# A nanobody against an archaeal tetraphosphatase, swap by swap

Our target was an archaeal bis(5'-nucleosyl)-tetraphosphatase (asymmetrical).

Target sequence: MQPRPRIRVTSAGGVVYRWDNDKPLFLLLISNKRGVWCLPKGLIEPDEDEVTTAMREVREETGVSRVKLRGKVGAIKYQFGFRARTFDKTVHFFLFETDQADSKVGSEHDAMEWKPYEKALESLSYPNEKEMLTKAWGMIKAQGGHPTGAQASPA

Starting nanobody, numbered sequentially along the chain: EVQLVESGGGLVQPGGSLRLSCAASGFDSGSPMSGWFRQAPGQEREFVAAIVLYSDVTDYSDSAEGRFTISRDNAKNTVYLQMNSLKPEDTGVYFCARITLDELLRREDVWGQGTQVTVSS

In silico complex, binder last:
């Protein structure tokens, strides 16, 4: 008897933000049936890379298609099982800036909401996604903030 | 939300074959598995077969192994169950499902309406 091989499952998604004056607002999805607040993400399709998946899933789940990639936030790794098989799950997250305020929730979720950082952090249902949001906020601050709020030149 | 529509059920004699289809519409961003379950009158739904999306790893119940084959056509977003050597005890309503096992996402499983399979002389 051989142990069943572990099955790798890979998803990608986005931390999507837009500026409200000089304050970033983050896009969260809501599943009212399950009471879950989450980031947009989904399974990587054949022949699709992580960034392409993340952009596609953001567009499909939120209607936000006009994005600028600001970098990779990180990855979440965890395991789950089904019928004595173990699945190794990885979810890669990317930071996307958008100027698109209009959005349309996809069929897999009930609603979406733009929230400032503190409210988004409080609302997210999963500690691992909270960690992604925290890292994303750190990346945004390091990148100099909102362009229309002109940054002083470094000395 | 993804919607699942089963087809291909019917009446068949013992030893016969049927091919069930499960066509999916909409997005399914969180469910790594598709599967087939069946329910005879007065019984709970029981697992028949599953396929892990995009890896083609499969799993079967003891009663299905060797007789049934689950497969997927990615281009058509359709999962199939080829059922051979059918027996009267295979009679029941067959449900297609997208199974959300991922505790991080906590999505509900998605089920089709079911298709009747009757194996009788």
């Amino acid at each position: 008897m051989q142990p069943r091989p572990r099955i790798r499952v890979t998803s990608a998604g986005g931390v999507v933000y837009r500026w409200d004056n000089d304050k970033p607002l983050f896009l969260l999805l809501i599943s009212n049936k399950r009471g879950v607040w989450c980031l947009p993400k989904g399974l990587i399709e054949p022949d699709e890379d992580e960034v392409t998946t993340a952009m596609r899933e953001v567009r499909e789940e939120t209607g936000v298609s006009r994005v600028k990639l600001r970098g990779k936030v990180g990855a979440i790794k965890y395991q789950f099982g089904f019928r004595a098989r173990t699945f190794d799950k990885t979810v890669h997250f990317f930071l996307f800036e958008t100027d698109q305020a209009d959005s349309k929730v996809g069929s897999e979720h009930d609603a979406m909401e733009w929230k400032p950082y503190e409210k988004a952090l409080e609302s997210l249902s999963y500690p691992n996604e909270k960690e992604m949001l925290t890292k994303a906020w750190g990346m945004i601050k390091a990148q100099g903030g909102h362009p229309t709020g002109a940054q002083a030149s470094p000395a | 939300e993804v919607q699942l529509v089963e087809s291909g059920g019917g009446l068949v004699q013992p030893g016969g074959s049927l091919r069930l289809s499960c066509a999916a519409s909409g997005f399914d961003s969180g469910s790594p598995m598709s599967g087939w379950f069946r329910q005879a009158p007065g019984q709970e739904r029981e697992f028949v077969a599953a396929i892990v999306l995009y890896s083609d790893v499969t799993d079967y119940s003891d009663s299905a192994e060797g007789r049934f084959t689950i497969s997927r056509d990615n281009a058509k977003n359709t999962v199939y169950l080829q059922m051979n050597s059918l027996k009267p005890e295979d009679t029941g309503v067959y449900f297609c499902a997208r199974i959300t096992l991922d505790e991080l996402l906590r999505r509900e499983d998605v089920w089709g309406q079911g298709t009747q399979v009757t194996v009788s002389s």

All the structures and binding outcomes here were predicted by computer, and none was measured.

## Glu103Pro

The first step put proline in place of Glu103, a residue in the binder's CDR3 loop that only grazed target Tyr126. Predicted affinity increased, and this variant became the running best. Pro103 rested against target Tyr78 and Phe80, while its backbone hydrogen-bonded to Tyr126. A compact, nonpolar ring probably suited these aromatic neighbors better than a flexible acid did.

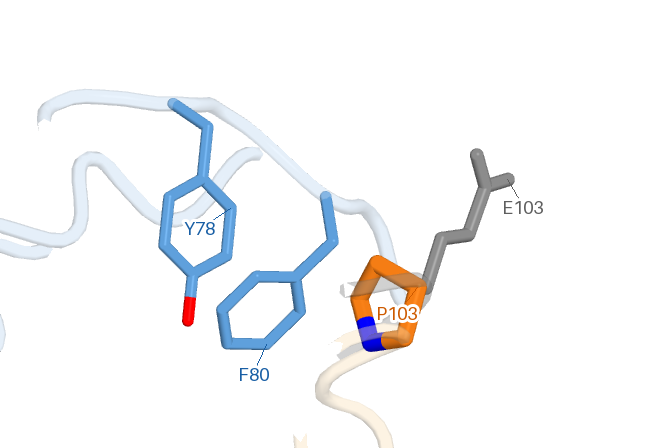
Glu103Pro beside target Tyr78 and Phe80, with the old side chain in gray, the new one in orange and target residues in blue. Dashes in these pictures mark polar contacts in a single prediction; some don't hold up in repeat predictions, and the text doesn't count them.

## Gly30Tyr

Over in CDR1, tyrosine replaced Gly30, which had brushed target Leu43. Predicted affinity hardly moved, so glycine stayed. Tyr30 hydrogen-bonded to target Glu61 and His109 and leaned on target Glu108 and His109. But binder Tyr54 lost target Glu45, and Pro103 lost its backbone bond, so gains and losses may have cancelled.

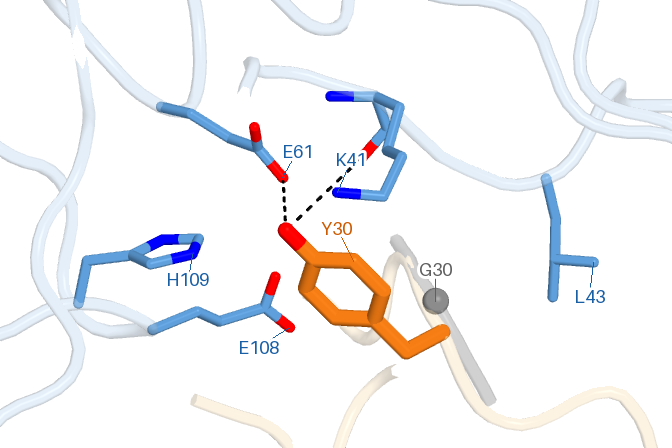
Gly30Tyr among target Lys41, Leu43, Glu61, Glu108 and His109.

## Gly30Asp + Glu108Tyr

The same glycine next became aspartate, while the binder's own Glu108, in CDR3 and faintly touching target Lys33 and Arg34, became tyrosine. Predicted affinity increased greatly, and both swaps were carried forward.

The binder shifted its pose. Asp30 formed a salt bridge with target Lys89, hydrogen-bonded to Ser11 and lay against Gly42, while Tyr108 settled on target Arg34. An acid beside a lysine and a ring against an arginine were both plausible gains, though this step alone could not divide the credit.

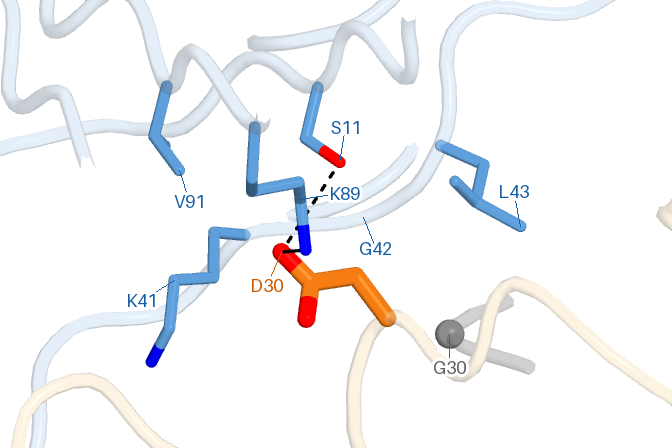
Gly30Asp with target Ser11, Gly42, Lys89 and their neighbors.

## Met33Leu + Leu53Arg

Here leucine replaced CDR1's Met33, which sat against target Phe82 and Phe87, and arginine replaced CDR2's Leu53, which sat against target Leu43. The pair increased predicted affinity and joined the running best. Both new residues kept the old partners. Elsewhere, binder Phe27 gained a backbone hydrogen bond to target Ser107, and binder Asp59 lost its salt bridge to target Arg4. Leucine may have fitted the rings better, but either swap could have been responsible.

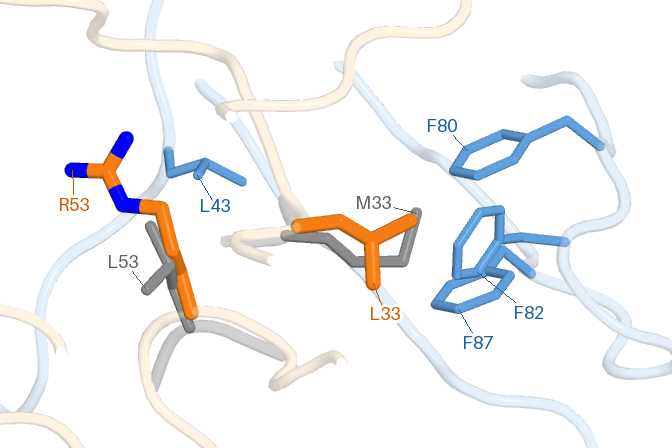
Met33Leu + Leu53Arg with target Leu43, Phe80, Phe82 and Phe87.

## Ser29Lys + Asp30Asn

Now consider CDR1's Ser29, which hydrogen-bonded to the target's backbone at Lys41 and Leu43 and to its Glu57, Glu61 and Glu108. It became lysine, while Asp30, the partner of target Lys89, became asparagine. The result was a large decrease in predicted affinity, and neither swap was kept.

Lys29 formed salt bridges with target Glu57 and Glu60 but came near the like charge of Arg56. Asn30 turned to target Glu61 and Glu108, and the pose moved. The new charge pairs apparently could not make up for the rearrangement.

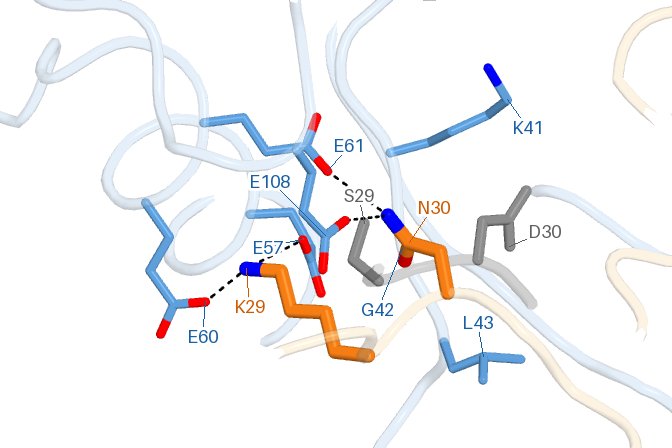
Ser29Lys + Asp30Asn near target Lys41, Leu43, Glu57, Glu60, Glu61 and Glu108.

## Ser29Met + Leu105Asn

That same hydrogen-bonding serine then became methionine, and CDR3's Leu105, which lay on target Phe80, became asparagine. Predicted affinity was about level, leaving the running best in place. Met29 merely skimmed target Arg34, whereas Asn105 held on to Phe80 and hydrogen-bonded to the backbone of target Gln79. Perhaps one swap offset the other, or the serine's bonds were worth less than they looked.

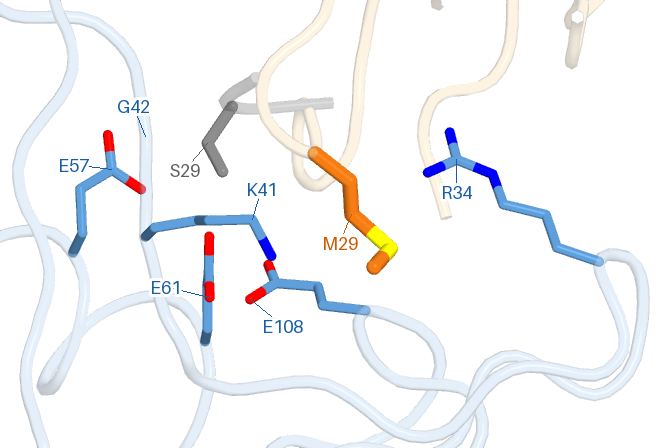
Ser29Met with target Arg34, Lys41, Glu57, Glu61 and Glu108.

## Leu33Met + Asp102Asn

This step returned binder Leu33, on target Phe82 and Phe87, to methionine. It also removed the charge from CDR3's Asp102, which touched and hydrogen-bonded to target Tyr126. Predicted affinity decreased, and the pair was dropped. Met33 kept both rings, and Asn102 stayed against Tyr126 without the hydrogen bond. That missing bond, a poorer fit of methionine, or both could have accounted for the cost.

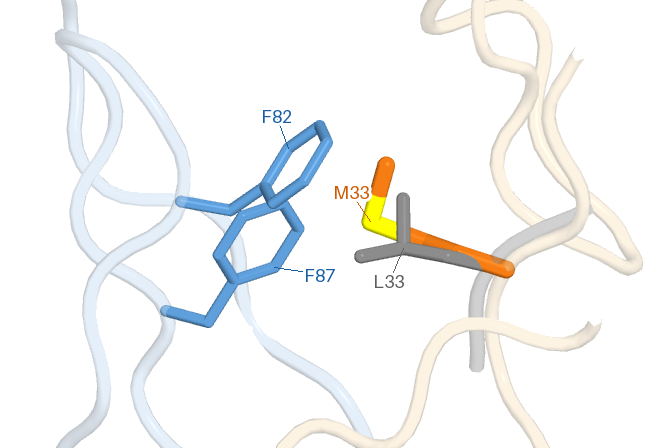
Leu33Met against target Phe82 and Phe87.

## Phe27Tyr + Asp30Leu

Back in CDR1, tyrosine replaced Phe27, whose backbone bonded to target Ser107, and leucine replaced Asp30 beside target Ser11, Gly42 and Lys89. Together they sharply decreased predicted affinity and were discarded. Tyr27 hydrogen-bonded to target Glu57 and Glu60, but Leu30 scarcely reached target Lys41, and the bonds from binder positions 1 and 27 to Ser107 disappeared. Those polar losses probably outweighed the gains.

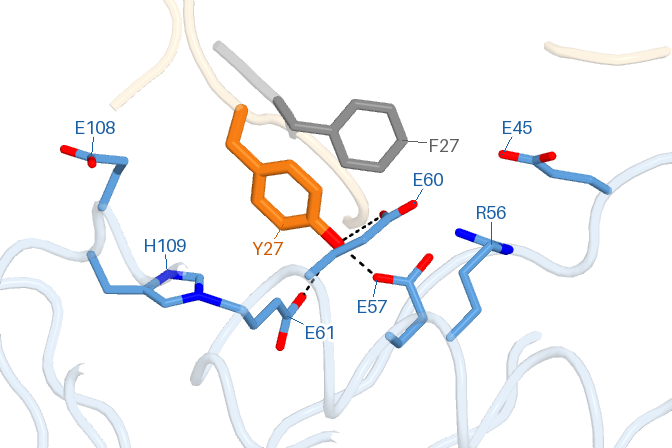
Phe27Tyr with target Glu57, Glu60, Glu61 and nearby residues.

## Asp109Tyr

What about CDR3's Asp109, which had no lasting contact with the target? With tyrosine there, predicted affinity was essentially unchanged, and the swap was not retained. Tyr109 found no stable partner either, suggesting that this side chain had little part in the interface.

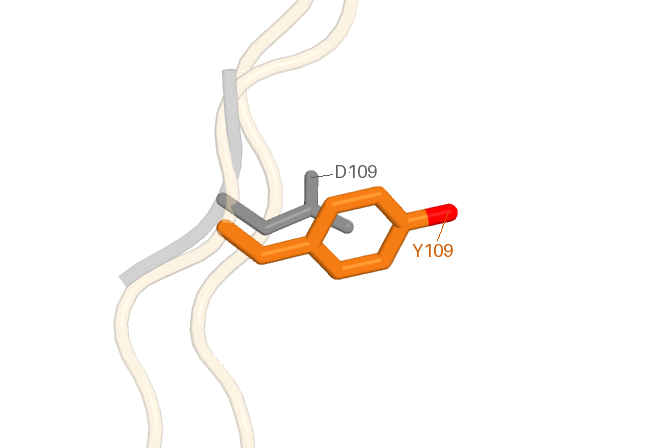
Asp109Tyr, with no target residue near enough to be drawn.

## Tyr54Val + Ile99Val

CDR2's Tyr54 lay along target Leu43, Ile44, Glu45 and Pro46, and CDR3's Ile99 touched target Phe82. Both became valine. A decrease in predicted affinity followed, so the running best stood. Val99 still reached Phe82, but Val54 kept only Leu43, which binder Arg53 no longer touched. Losing the broad tyrosine ring seemed the likelier cause, although it was not tested alone.

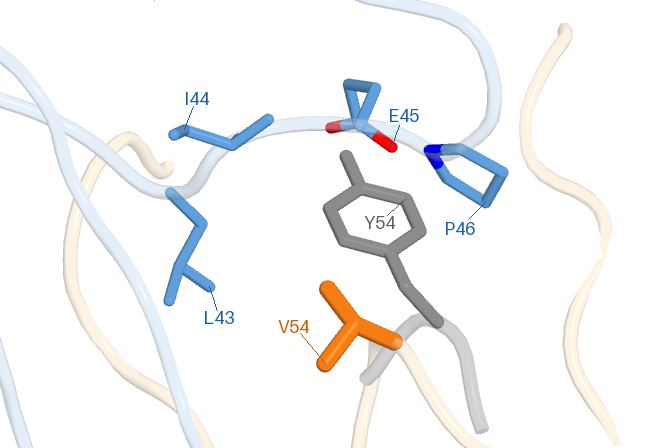
Tyr54Val alongside target Leu43, Ile44, Glu45 and Pro46.

## Tyr108Glu

Next, binder Tyr108, resting on target Arg34, went back to glutamate. Predicted affinity decreased, and tyrosine stayed. Notice that the glutamate made only glancing contact with Arg34 despite their opposite charges. This single swap supported a contribution from the tyrosine itself, probably because its flat ring gave the arginine a surface to lie on.

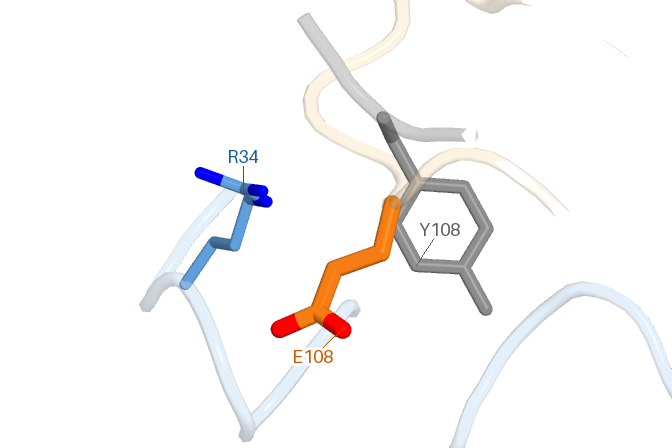
Tyr108Glu beside target Arg34, with the old binder superimposed on the new pose.

## Leu104His

In CDR3, histidine took the place of Leu104, a neighbor of target Tyr126. This decreased predicted affinity, so leucine remained. His104 touched both Tyr126 and Pro127 on the target, while binder Leu105 came away from target Phe80. A more polar side chain may have suited this spot less well, even with an added partner.

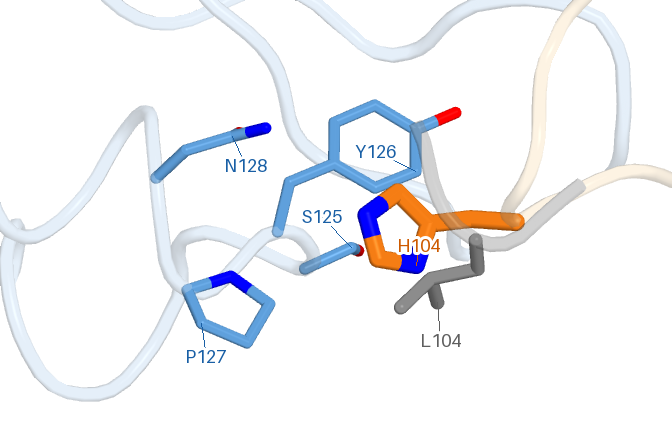
Leu104His with target Ser125, Tyr126, Pro127 and Asn128.

## Phe27Val + Asp30Asn

Binder Phe27, with its backbone bond to target Ser107, now became valine, and Asp30, bonded to target Ser11 and Lys89, became asparagine. Predicted affinity decreased, and both swaps were left behind. Val27 only brushed target Ser107 and Glu108, and Asn30 made just faint contacts. Neutral asparagine could not form the salt bridge, a plausible cost, though the smaller valine may have shared the blame.

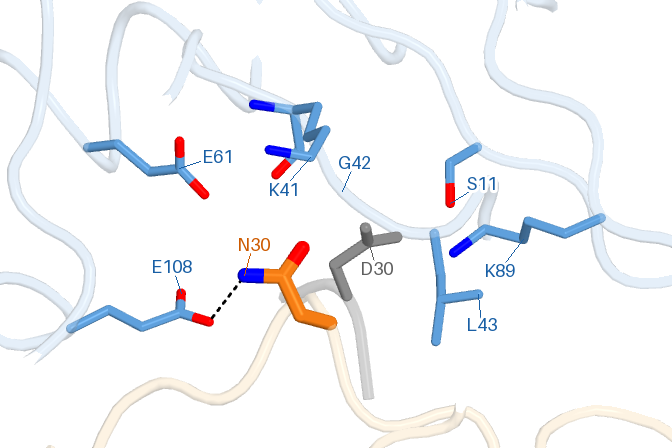
Asp30Asn among target Ser11, Lys41, Gly42, Leu43 and Lys89.

## Asp30Trp + Pro103Leu

In this step, tryptophan replaced the salt-bridging Asp30, and leucine replaced binder Pro103, which touched target Tyr78, Tyr126 and Asn128. There was little change in predicted affinity, and the running best held. Trp30 spread over target Lys41, Lys89 and Val91, while Leu103 met target Lys41, Tyr78, Tyr126 and Glu129. In this combination, extra packing may have made up for lost polar bonds.

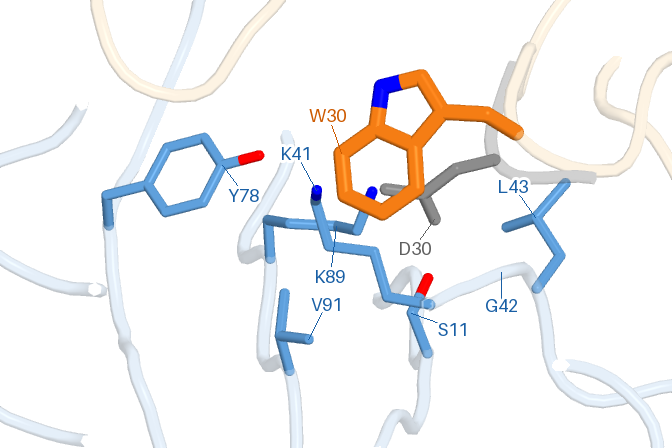
Asp30Trp with target Ser11, Lys41, Lys89, Val91 and their neighbors.

## Leu33Met + Leu101Val

Methionine again replaced binder Leu33 at target Phe82 and Phe87. This time valine also replaced CDR3's Leu101, which touched target Phe80 and hydrogen-bonded through its backbone to Tyr78. Predicted affinity decreased steeply, and the pair was set aside.

Met33 kept its partners, and Val101 touched Phe80 and Phe82 but lacked the backbone bond. Binder Asp102 moved from target Tyr126 to Tyr78 and Phe80, and binder Pro103 lost Tyr78. The cost may have come from this reseating of CDR3.

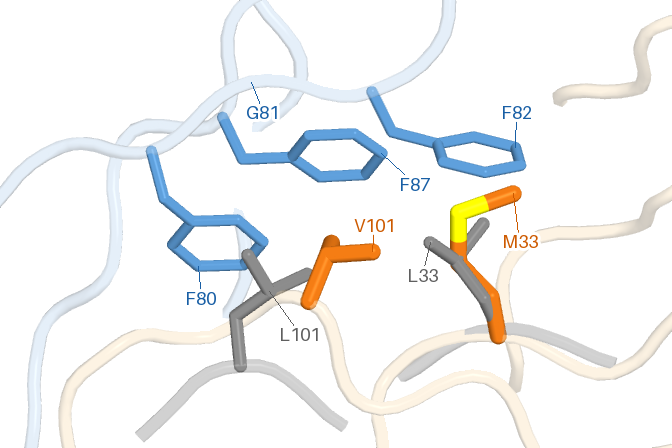
Leu33Met + Leu101Val with target Phe80, Gly81, Phe82 and Phe87.

## Asp30Trp + Leu105Met

Binder Asp30, beside target Ser11, Gly42 and Lys89, became tryptophan once more, now with methionine replacing Leu105 on target Phe80. This combination brought a large decrease in predicted affinity and went no further. Trp30 only grazed target Leu43, and Met105 hardly reached target Lys41. Apparently the old contacts were given up here without the packing that tryptophan had found alongside Leu103.

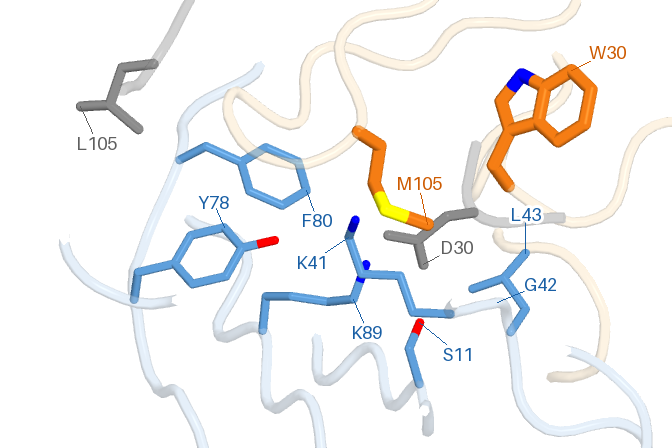
Asp30Trp + Leu105Met near target Ser11, Lys41, Leu43, Phe80 and Lys89.

## Arg107Ile

CDR3's Arg107 was in only light contact with target Phe82 when isoleucine replaced it. Predicted affinity decreased, so arginine was kept. Ile107 had no consistent partner, binder Phe27 lost its bond to target Ser107, and binder Leu105 left target Phe80. The arginine's own contact explained little, and the effect may have been indirect.

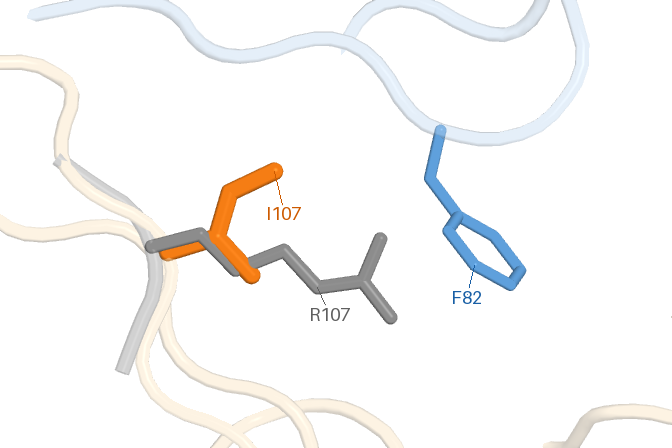
Arg107Ile beside target Phe82.

## Leu101Val

Binder Leu101, on target Phe80 and backbone-bonded to Tyr78, then became valine with Leu33 left in place. Predicted affinity increased, making this the running best. Val101 preserved both interactions, so the contacts did not explain the gain. Recall that the same swap had fared far worse with Met33. The comparison suggested that valine needed leucine at position 33 for CDR3 to sit well.

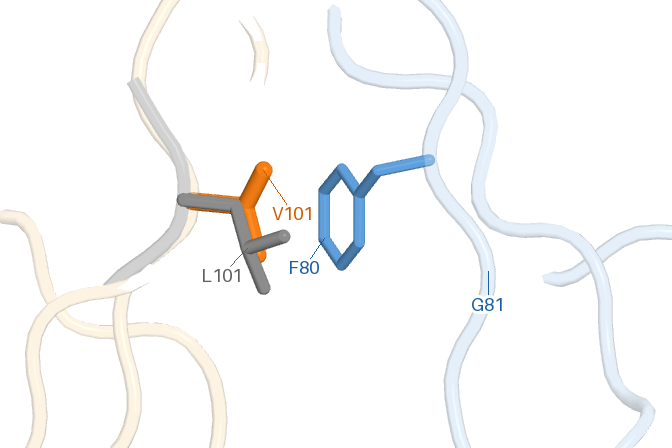
Leu101Val with target Phe80 and Gly81.

## Gly30Asp + Met33Leu + Leu53Arg + Leu101Val + Glu103Pro + Glu108Tyr

These swaps made up the best design overall. Its predicted affinity was far above that of the starting nanobody, and its interface was modelled with confidence.

Final sequence: EVQLVESGGGLVQPGGSLRLSCAASGFDSDSPLSGWFRQAPGQEREFVAAIVRYSDVTDYSDSAEGRFTISRDNAKNTVYLQMNSLKPEDTGVYFCARITVDPLLRRYDVWGQGTQVTVSS

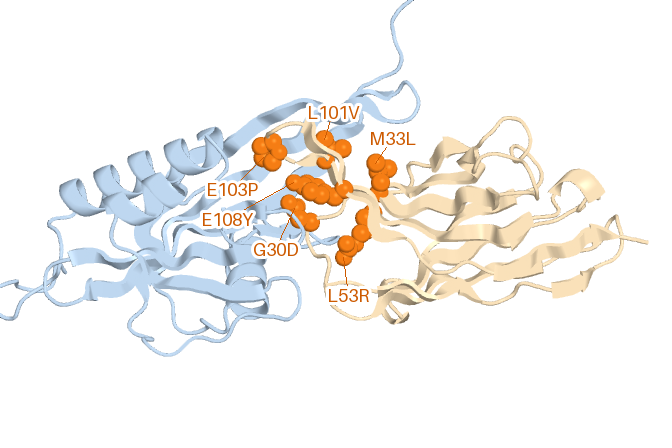
The whole final complex, with the target in pale blue, the binder in pale orange and the side chains that differ from the start as orange spheres.

So what did this target want from a binder? Around its Tyr78, Phe80, Phe82, Phe87 and Tyr126, the predictions favored closely fitting nonpolar side chains: binder Leu33 together with Val101, plus Pro103 and Leu104. Among them, binder Asp102 supplied a hydrogen bond to Tyr126. They also favored tyrosine at binder position 108, against target Arg34, and arginine at 107, for less clear reasons. A broad ring at binder position 54, covering target Leu43 through Pro46, looked useful too, though that evidence came from a paired swap.

On the polar side, the best prediction had binder Phe27 against target Glu108, a small hydrogen-bonding serine at 29, and aspartate at 30, facing target Ser11 and Lys89. Neither Ser29 nor Asp30 appeared indispensable, since each was replaced in one pair with little predicted change, but every other pair that removed Asp30 lost ground.

The predictions argued against glutamate at binder positions 103 and 108, histidine at 104, isoleucine at 107, lysine at 29 paired with asparagine at 30, and methionine at 33 alongside Val101. Above all, they favored side chains that fitted together, because the same swap could fare very differently in different company.